A nanobody against a bacterial DUF1330 protein

An arginine, with a charged tip, a long greasy stem and an exposed backbone, stood out at the chosen site on this bacterial DUF1330 domain-containing protein. It lay on a strand, with a helix and loops nearby. All structures and binding effects here were computed, and only experiments could confirm them.

Target: MAAYVMGRVTITDGSWVEDYIPKVQAQVESYGGRYLARNTEIEKLEGSDELPNVAVILEFPSLERAREWYHSAEYQPLLKARQAGSIGNLILLEGL

Starting nanobody: EVQLVESGGGLVQAGGSLRLFCAASGFYVSKSMNAWLRQAPGKRREWVALIFPRGTTLYADSVKDRFTISRDNAKNTVSLQMNSLKPEDTAIYFCARIGLNFDFLWGQGTQVTVSS

Here is the predicted structure of the unmutated complex.
């Protein structure tokens, strides 16, 4: 069953973004995944929480493949760069 | 077709001001994340400023309080006002759209030279 990583990211420092985007794209693809959405124009339909300035949806072939990517040695430097320059909330869930 | 064209670069004395312009076509600057970046001789390209669709702005520490990114939605342009310029600000300045599908759209760049 496919699995999804949904991210709400508020960029606070732009220095990591140019390097992060193409490298993470390639990594996600090498784990069999793809971006379903990445957008900076975000509409609040309801709720009181402040909106992120970037939202993403990743699709992976399984929960296992998503976990393998997220915890992979190759992602960790990029993960640390993103965390240093943003406030992020990422969740992982299995699809239908 | 999608295009960015920078203008407004030149030679300026330290302490002076300069305003860069970036004309966009093929997309709306109001609906994208847009940036100014710069590349000094012998150095890696670095980000300078970001503006988001909702108008929030971010700046690199080295330019904070001296540079202002803004946009004119009617003219579909992004601007960079640079005040209190220093010789260290000498670089080629690039306007960029940071794309949704990993496409970075770049302009050709405009040279800014700050003499001491």
């Amino acid at each position: 069953m496919a699995a999804y990583v949904m991210g709400r990211v508020t960029i606070t420092d732009g220095s990591w973004v140019e390097d992060y985007i193409p490298k993470v794209q390639a990594q996600v693809e090498s784990y069999g995944g793809r971006y379903l959405a990445r957008n900076t124009e975000i509409e609040k339909l309801e709720g009181s929480d402040e909106l992120p300035n970037v939202a993403v949806i990743l699709e992976f072939p399984s929960l296992e493949r998503a976990r393998e990517w997220y915890h992979s040695a190759e992602y960790q430097p990029l993960l640390k760069a993103r965390q240093a320059g943003s406030i992020g909330n990422l969740i992982l869930l299995e699809g239908l | 077709e999608v295009q960015l064209v920078e203008s407004g670069g030149g030679l300026v004395q330290a302490g002076g001001s300069l305003r860069l312009f970036c004309a966009a076509s093929g997309f709306y600057v109001s609906k994208s994340m847009n940036a100014w970046l710069r590349q000094a001789p012998g150095k890696r390209r670095e980000w300078v400023a970001l503006i988001f669709p909702r108008g929030t702005t971010l700046y690199a520490d080295s330019v904070k309080d001296r540079f202002t990114i803004s946009r004119d939605n009617a003219k579909n342009t992004v601007s960079l006002q640079m005040n209190s310029l220093k010789p260290e600000d000498t670089a080629i300045y690039f306007c960029a759209r940071i794309g949704l599908n990993f496409d970075f759209l770049w302009g050709q760049g405009t040279q800014v030279t700050v003499s001491s």

Numbering runs sequentially along each chain rather than following an antibody scheme. Substitutions always refer to the binder, and each variant was built on the best design so far.

The first variant combined L100N and F104K in CDR3, where L100 rested on target N39 and F104 on target E18 and I21. It was predicted to be a far weaker binder than the start. K104 paired with target E18, but the salt bridges of binder K31 and R45 vanished. A new ion pair apparently could not repay those losses and the missing ring.

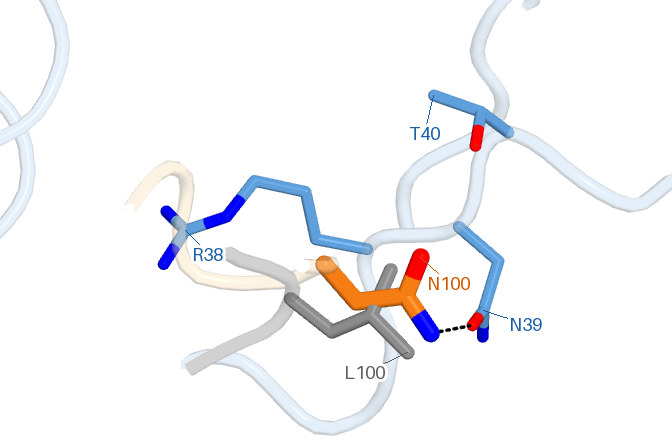
L100N near target R38, N39 and T40, with the old side chain gray, the new one orange and the target blue. These views use one predicted model apiece and draw its polar contacts as dashes; the text goes by what most predictions agree on, which may be fewer bonds.

Next came K31L, F52Y, P53L and F102Y. K31 paired with target E41, F52 touched target I11 and N53, P53 target T40 and E41, and F102 target I21, Q25, Y35 and R38. This variant was predicted to bind far worse. No reliable pose emerged, leaving the cause unknown.

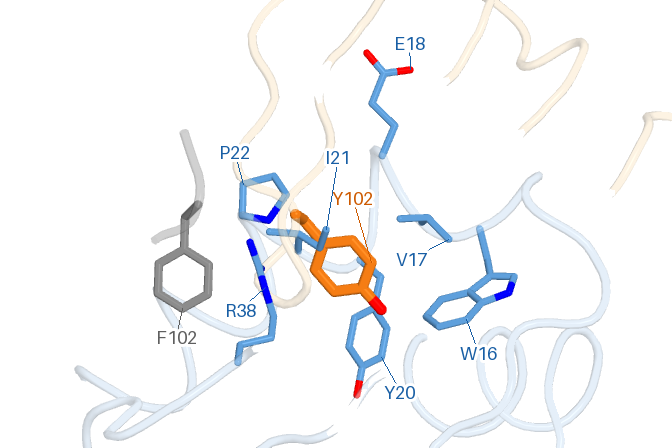
F102Y, overlaid on the earlier pose, near target V17, I21 and R38.

V29L altered a CDR1 residue with no steady target contact, and I98L a CDR3 residue lying against target V17. Together they strengthened predicted binding and were kept. L29 remained uninvolved and L98 only grazed V17, so the contacts did not explain the gain.

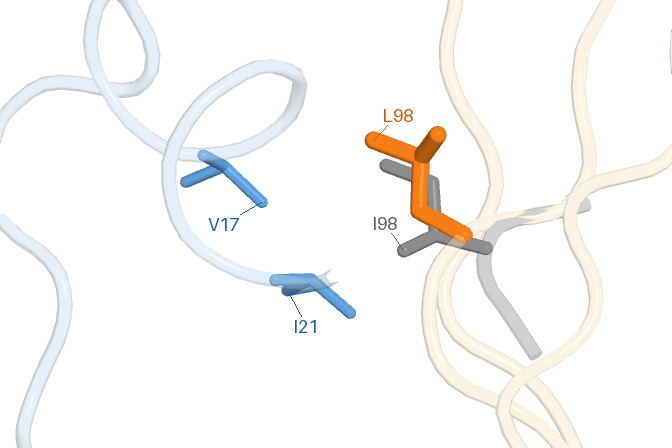
I98L beside target V17 and I21.

T56Q in CDR2 and D103P in CDR3 replaced residues that had no lasting hold on the target. The binder bearing them was predicted to outperform the best design so far, and both were carried forward. Q56 hydrogen-bonded to target N53, plausibly thanks to its longer reach. P103 made no steady contact but may have stiffened the loop.

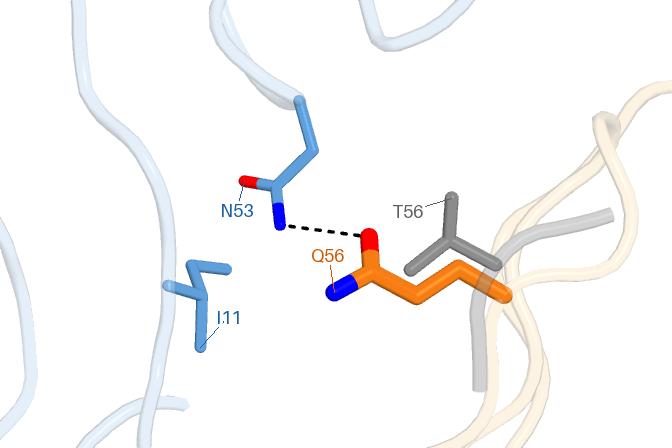
T56Q beside target I11 and N53.

F52K, L58I, L98I and N101S followed. F52 lay on target I11, T40 and N53, L58 on target I11 and T12, and L98 brushed target V17, while N101 hydrogen-bonded to target R38 and N39. The computed interaction was strongly disfavoured, with no dependable pose. Placing a charge against I11 may have been costly.

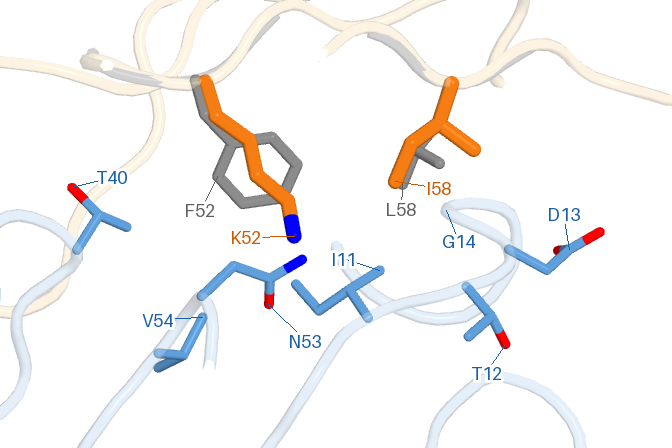
F52K and L58I, overlaid on the earlier pose, near target I11, T12 and N53.

Another variant joined S30T, P53F, G99L and N101Q. S30 skimmed target E41, P53 met target T40 and E41, G99 skimmed target I21 and R38, and N101 bonded to target R38 and N39. The set was expected to weaken binding. L99 gained packing on target I21, R38 and V54, but Q101 lost its hydrogen bonds, as did binder Q56. The added bulk probably displaced its neighbours.

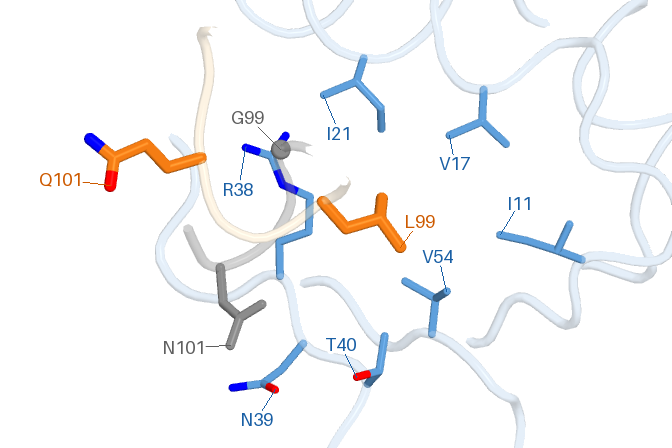
G99L and N101Q near target I21, R38, N39 and V54.

L50N and F52Y changed CDR2, where L50 lightly touched target I11 and G14, and F52 covered target I11, T40 and N53. This was a far weaker predicted binder than the best design so far. N50 bonded to the backbone of I11, but the pose shifted and binder R45 lost its salt bridge with target E18. The added polar groups seemingly favoured a poorer placement.

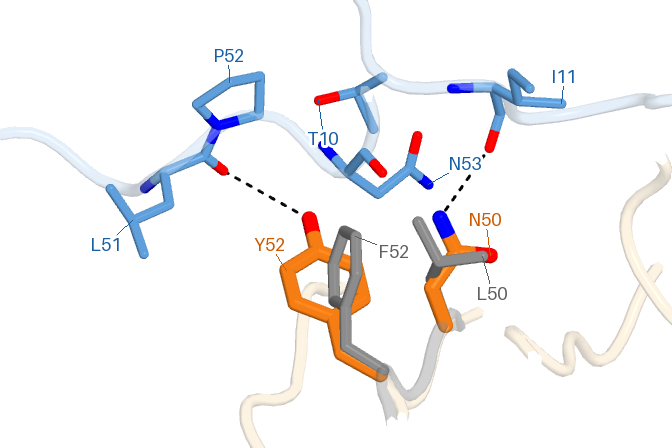
F52Y and L50N near target I11 and N53, with the old binder overlaid on the new pose.

F52L trimmed that same ring, while L100T replaced a leucine now packed on target I21, R38 and V54. The variant was predicted to bind about as well and was not adopted. L52 retained only target N53, and T100 leaned on target T40 while keeping the backbone hydrogen bond to R38. Both positions evidently tolerated some shrinkage.

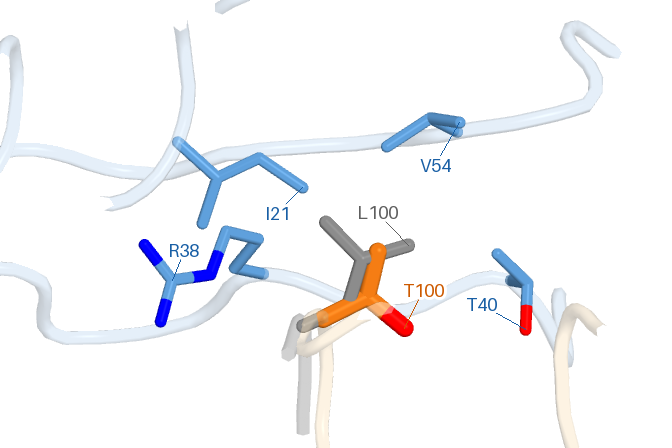
L100T among target I21, R38, T40 and V54.

P53D and R54D introduced acids where P53 sat on target T40 and E41, and R54 grazed target I42 and L51. They greatly weakened modelled binding. D53 formed hydrogen bonds but stood close to the like charge of E41, and D54 made no steady contact. Repulsion was a likely contributor.

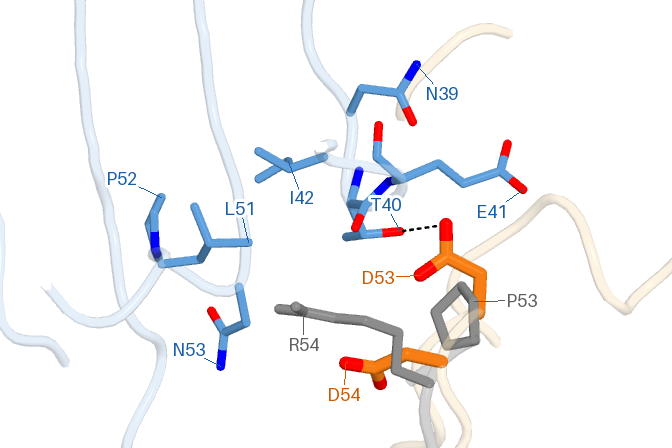
P53D and R54D near target T40, E41, I42 and L51.

L50G, R54F, L98F and G99Y all changed lightly engaged residues, near target I11, I42, V17 and I21 respectively. The resulting binder was predicted to fall far short of the best design so far. F54 reached target E41 and F98 target V17, but G50 and Y99 held nothing, and binder N101 lost its backbone bond to target R38. The rings may have distorted CDR3.

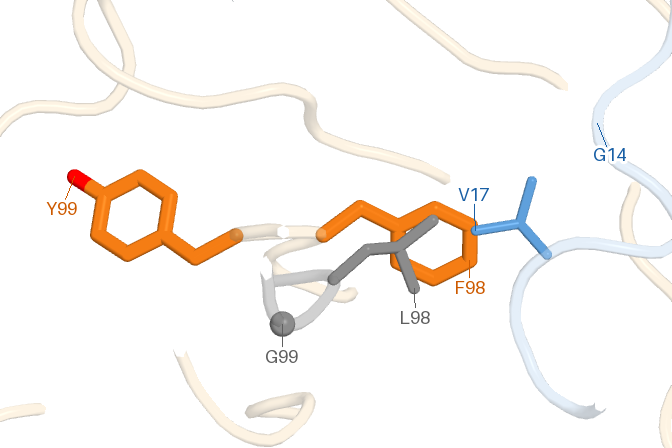
G99Y and L98F near target G14 and V17.

Q56L, L100G, N101K and F104K came next. Q56 bonded to target N53, L100 and N101 held the region around target R38, and F104 lay on target I21 and P22. Interaction was predicted to be disfavoured. The backbone bonds to R38 survived, but the bond to N53 and the packing of positions 100 and 104 largely went, suggesting that backbone pairing alone was insufficient.

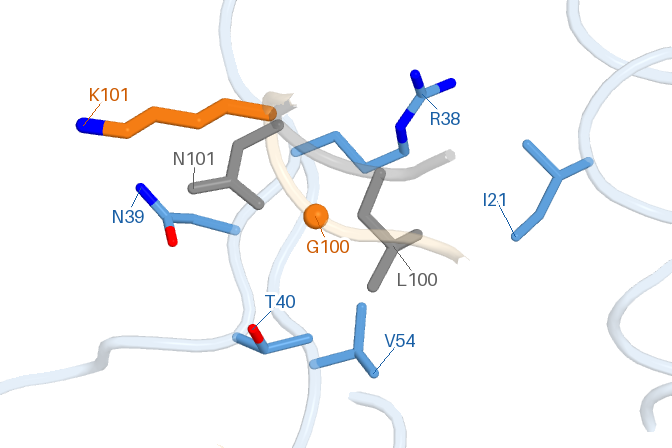
L100G and N101K near target I21, R38, N39 and V54.

M33I, on target I11 and T40, was combined with P53N, on target T40 and E41, Q56T, at target N53, and L100W, on target I21, R38 and V54. These were expected to weaken binding greatly. W100 spread widely, reaching target W16 and V56, yet binder F104 left I21, and binder positions 56 and 101 lost hydrogen bonds. The tryptophan perhaps crowded out more than it added.

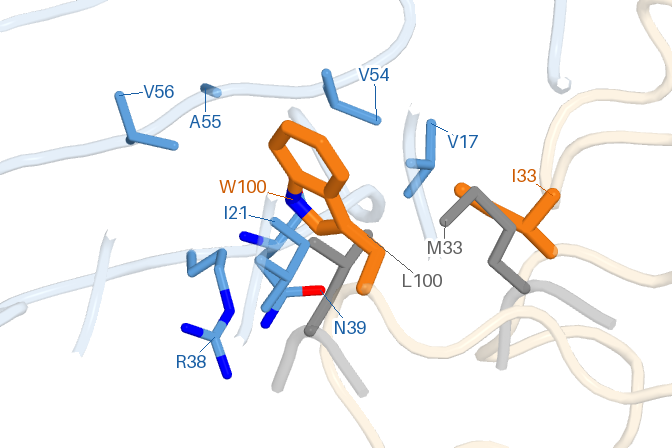
L100W and M33I, with target V17, I21, R38 and V54.

L100V and N101E altered the neighbours that gripped target R38, one also touching target I21 and V54, the other target N39. Predicted binding was no different from that of the best design so far, which stayed. V100 still packed on R38, while E101 had no steady contact. New contacts from binder K31, M33 and R54 may have compensated.

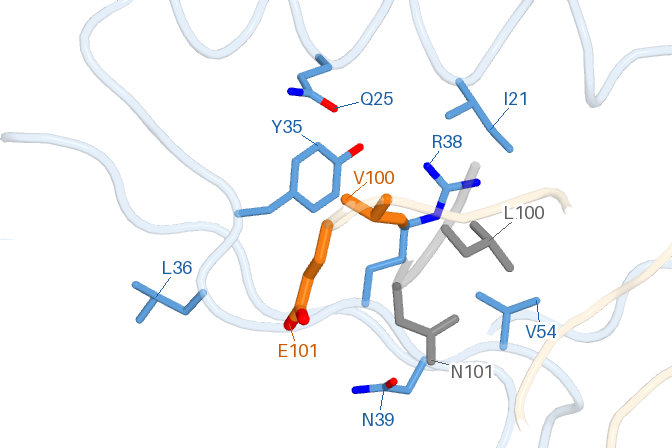
L100V and N101E near target I21, R38 and N39.

L58V shortened the leucine on target I11 and T12, and L98S replaced the one skimming target V17. The variant was computed to bind about as well and was set aside. V58 kept only T12. S98 and the backbone of binder G99 bonded to target E18, but binder R45 and Q56 lost their polar contacts, apparently an even trade.

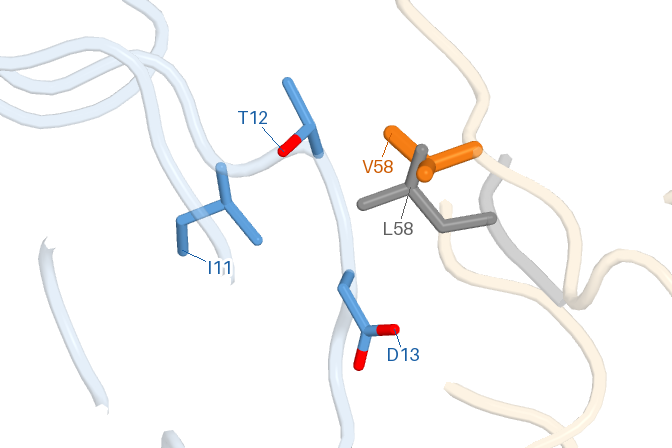
L58V beside target I11, T12 and D13.

S32D, F52L, G99S and F102E were tried together. Neither S32 nor, by now, F102 touched the target steadily, while F52 covered target I11, T40 and N53, and G99 brushed target I21 and R38. The set strengthened predicted binding and was kept. D32 and E102 made no steady contact, L52 touched N53, and S99 grazed I21. Binder R54 gained a bond to the backbone of target I42, and binder N101 rearranged its bonds around R38. The benefit may have been indirect, and no single substitution could be credited.

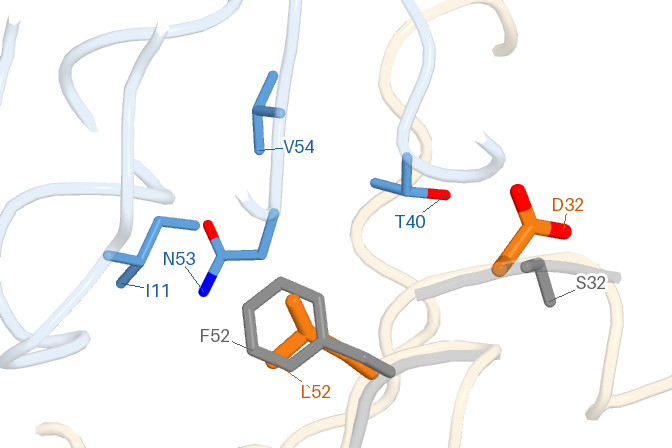
F52L and S32D, with target I11, T40, N53 and V54.

L98G and F104Y changed residues facing the target helix, L98 grazing V17 and I21, and F104 covering E18, I21 and P22. The binder bearing them was predicted to underperform the best design so far by a wide margin. G98 lost contact and Y104 kept only E18. Uncovering the hydrophobic face of the helix was the probable cost.

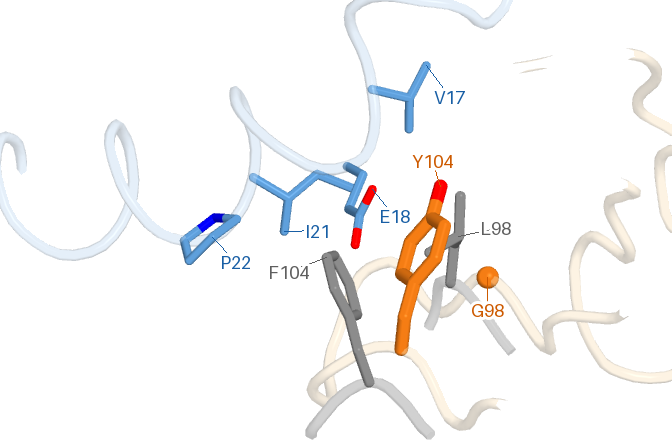
F104Y and L98G along target V17, E18, I21 and P22.

L52A and Q56Y replaced the partners of target N53, while L100Q and N101I replaced those of target R38. Modelled interaction was strongly disfavoured, and no trustworthy pose was found. Disturbing both regions at once may have left too little anchorage.

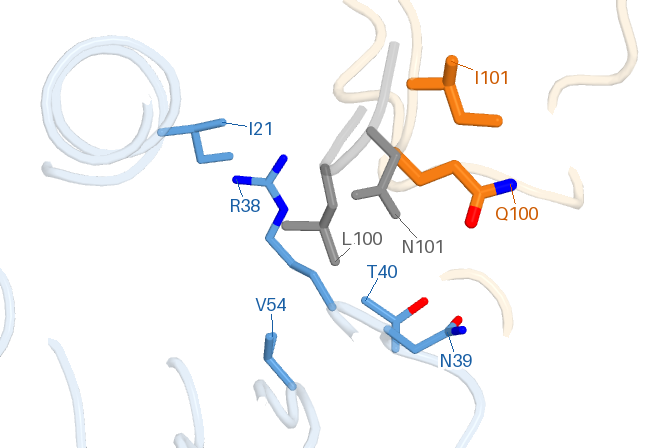
L100Q and N101I, overlaid on the earlier pose, near target I21, R38 and N39.

L52V, R54K, L58V and S99F changed residues at target N53, the target I42 backbone, target I11 and T12, and target I21, respectively. They were expected to weaken binding sharply. F99 packed on target I21, T40 and V54, but K54 lost the I42 bond, V58 left I11, and binder N101 lost its bond to the target R38 backbone. Bulk at position 99 again seemed disruptive.

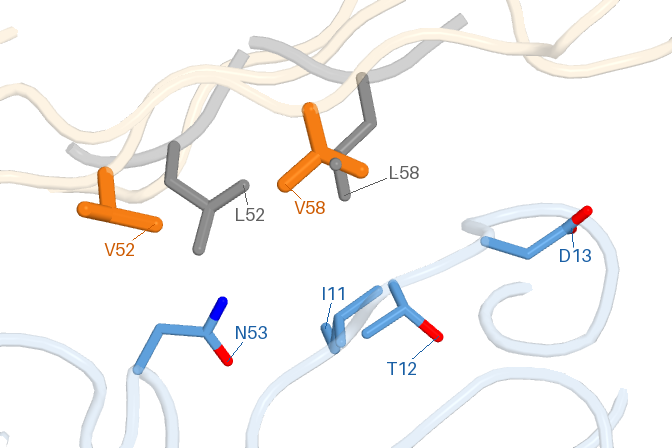
L58V and L52V near target I11, T12 and N53.

The best design overall carried V29L, S32D, F52L, T56Q, I98L, G99S, F102E and D103P. It was predicted to bind far better than the start, with a confidently modelled interface.

Final nanobody: EVQLVESGGGLVQAGGSLRLFCAASGFYLSKDMNAWLRQAPGKRREWVALILPRGQTLYADSVKDRFTISRDNAKNTVSLQMNSLKPEDTAIYFCARLSLNEPFLWGQGTQVTVSS

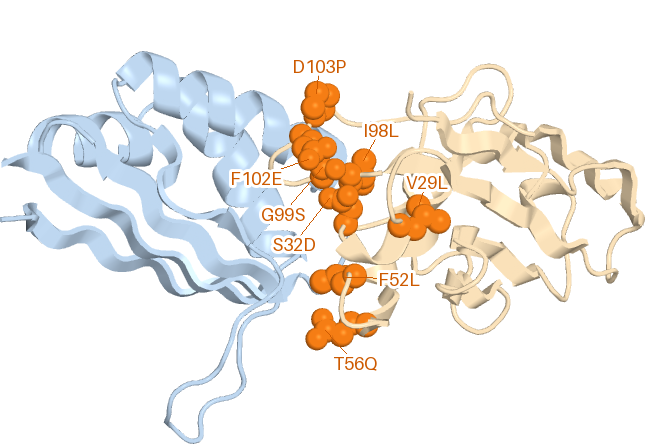
The final complex, target pale blue and binder pale orange, with side chains that differ from the start as orange spheres.

The predictions favoured a binder that held target R38 through the backbone of a medium-sized residue at position 100, usually leucine, supported by N101 and preceded by a small residue at 99. On the target helix, they favoured F104 over I21 and P22, with framework R45 and W106 meeting E18. Binder W47 and L58 covered the target stretch from I11 to S15. In CDR2, the preferred arrangement put L52 and hydrogen-bonding Q56 at target N53, compact P53 on target T40, and R54 at the target I42 backbone.

Because substitutions came in groups, the warnings remain inferences. The predictions argued against bulk at binder position 99, tryptophan at 100, lysine or tyrosine at 52 or 104, loss of L50, and acids beside target E41. Extra packing tended not to pay when it cost existing hydrogen bonds.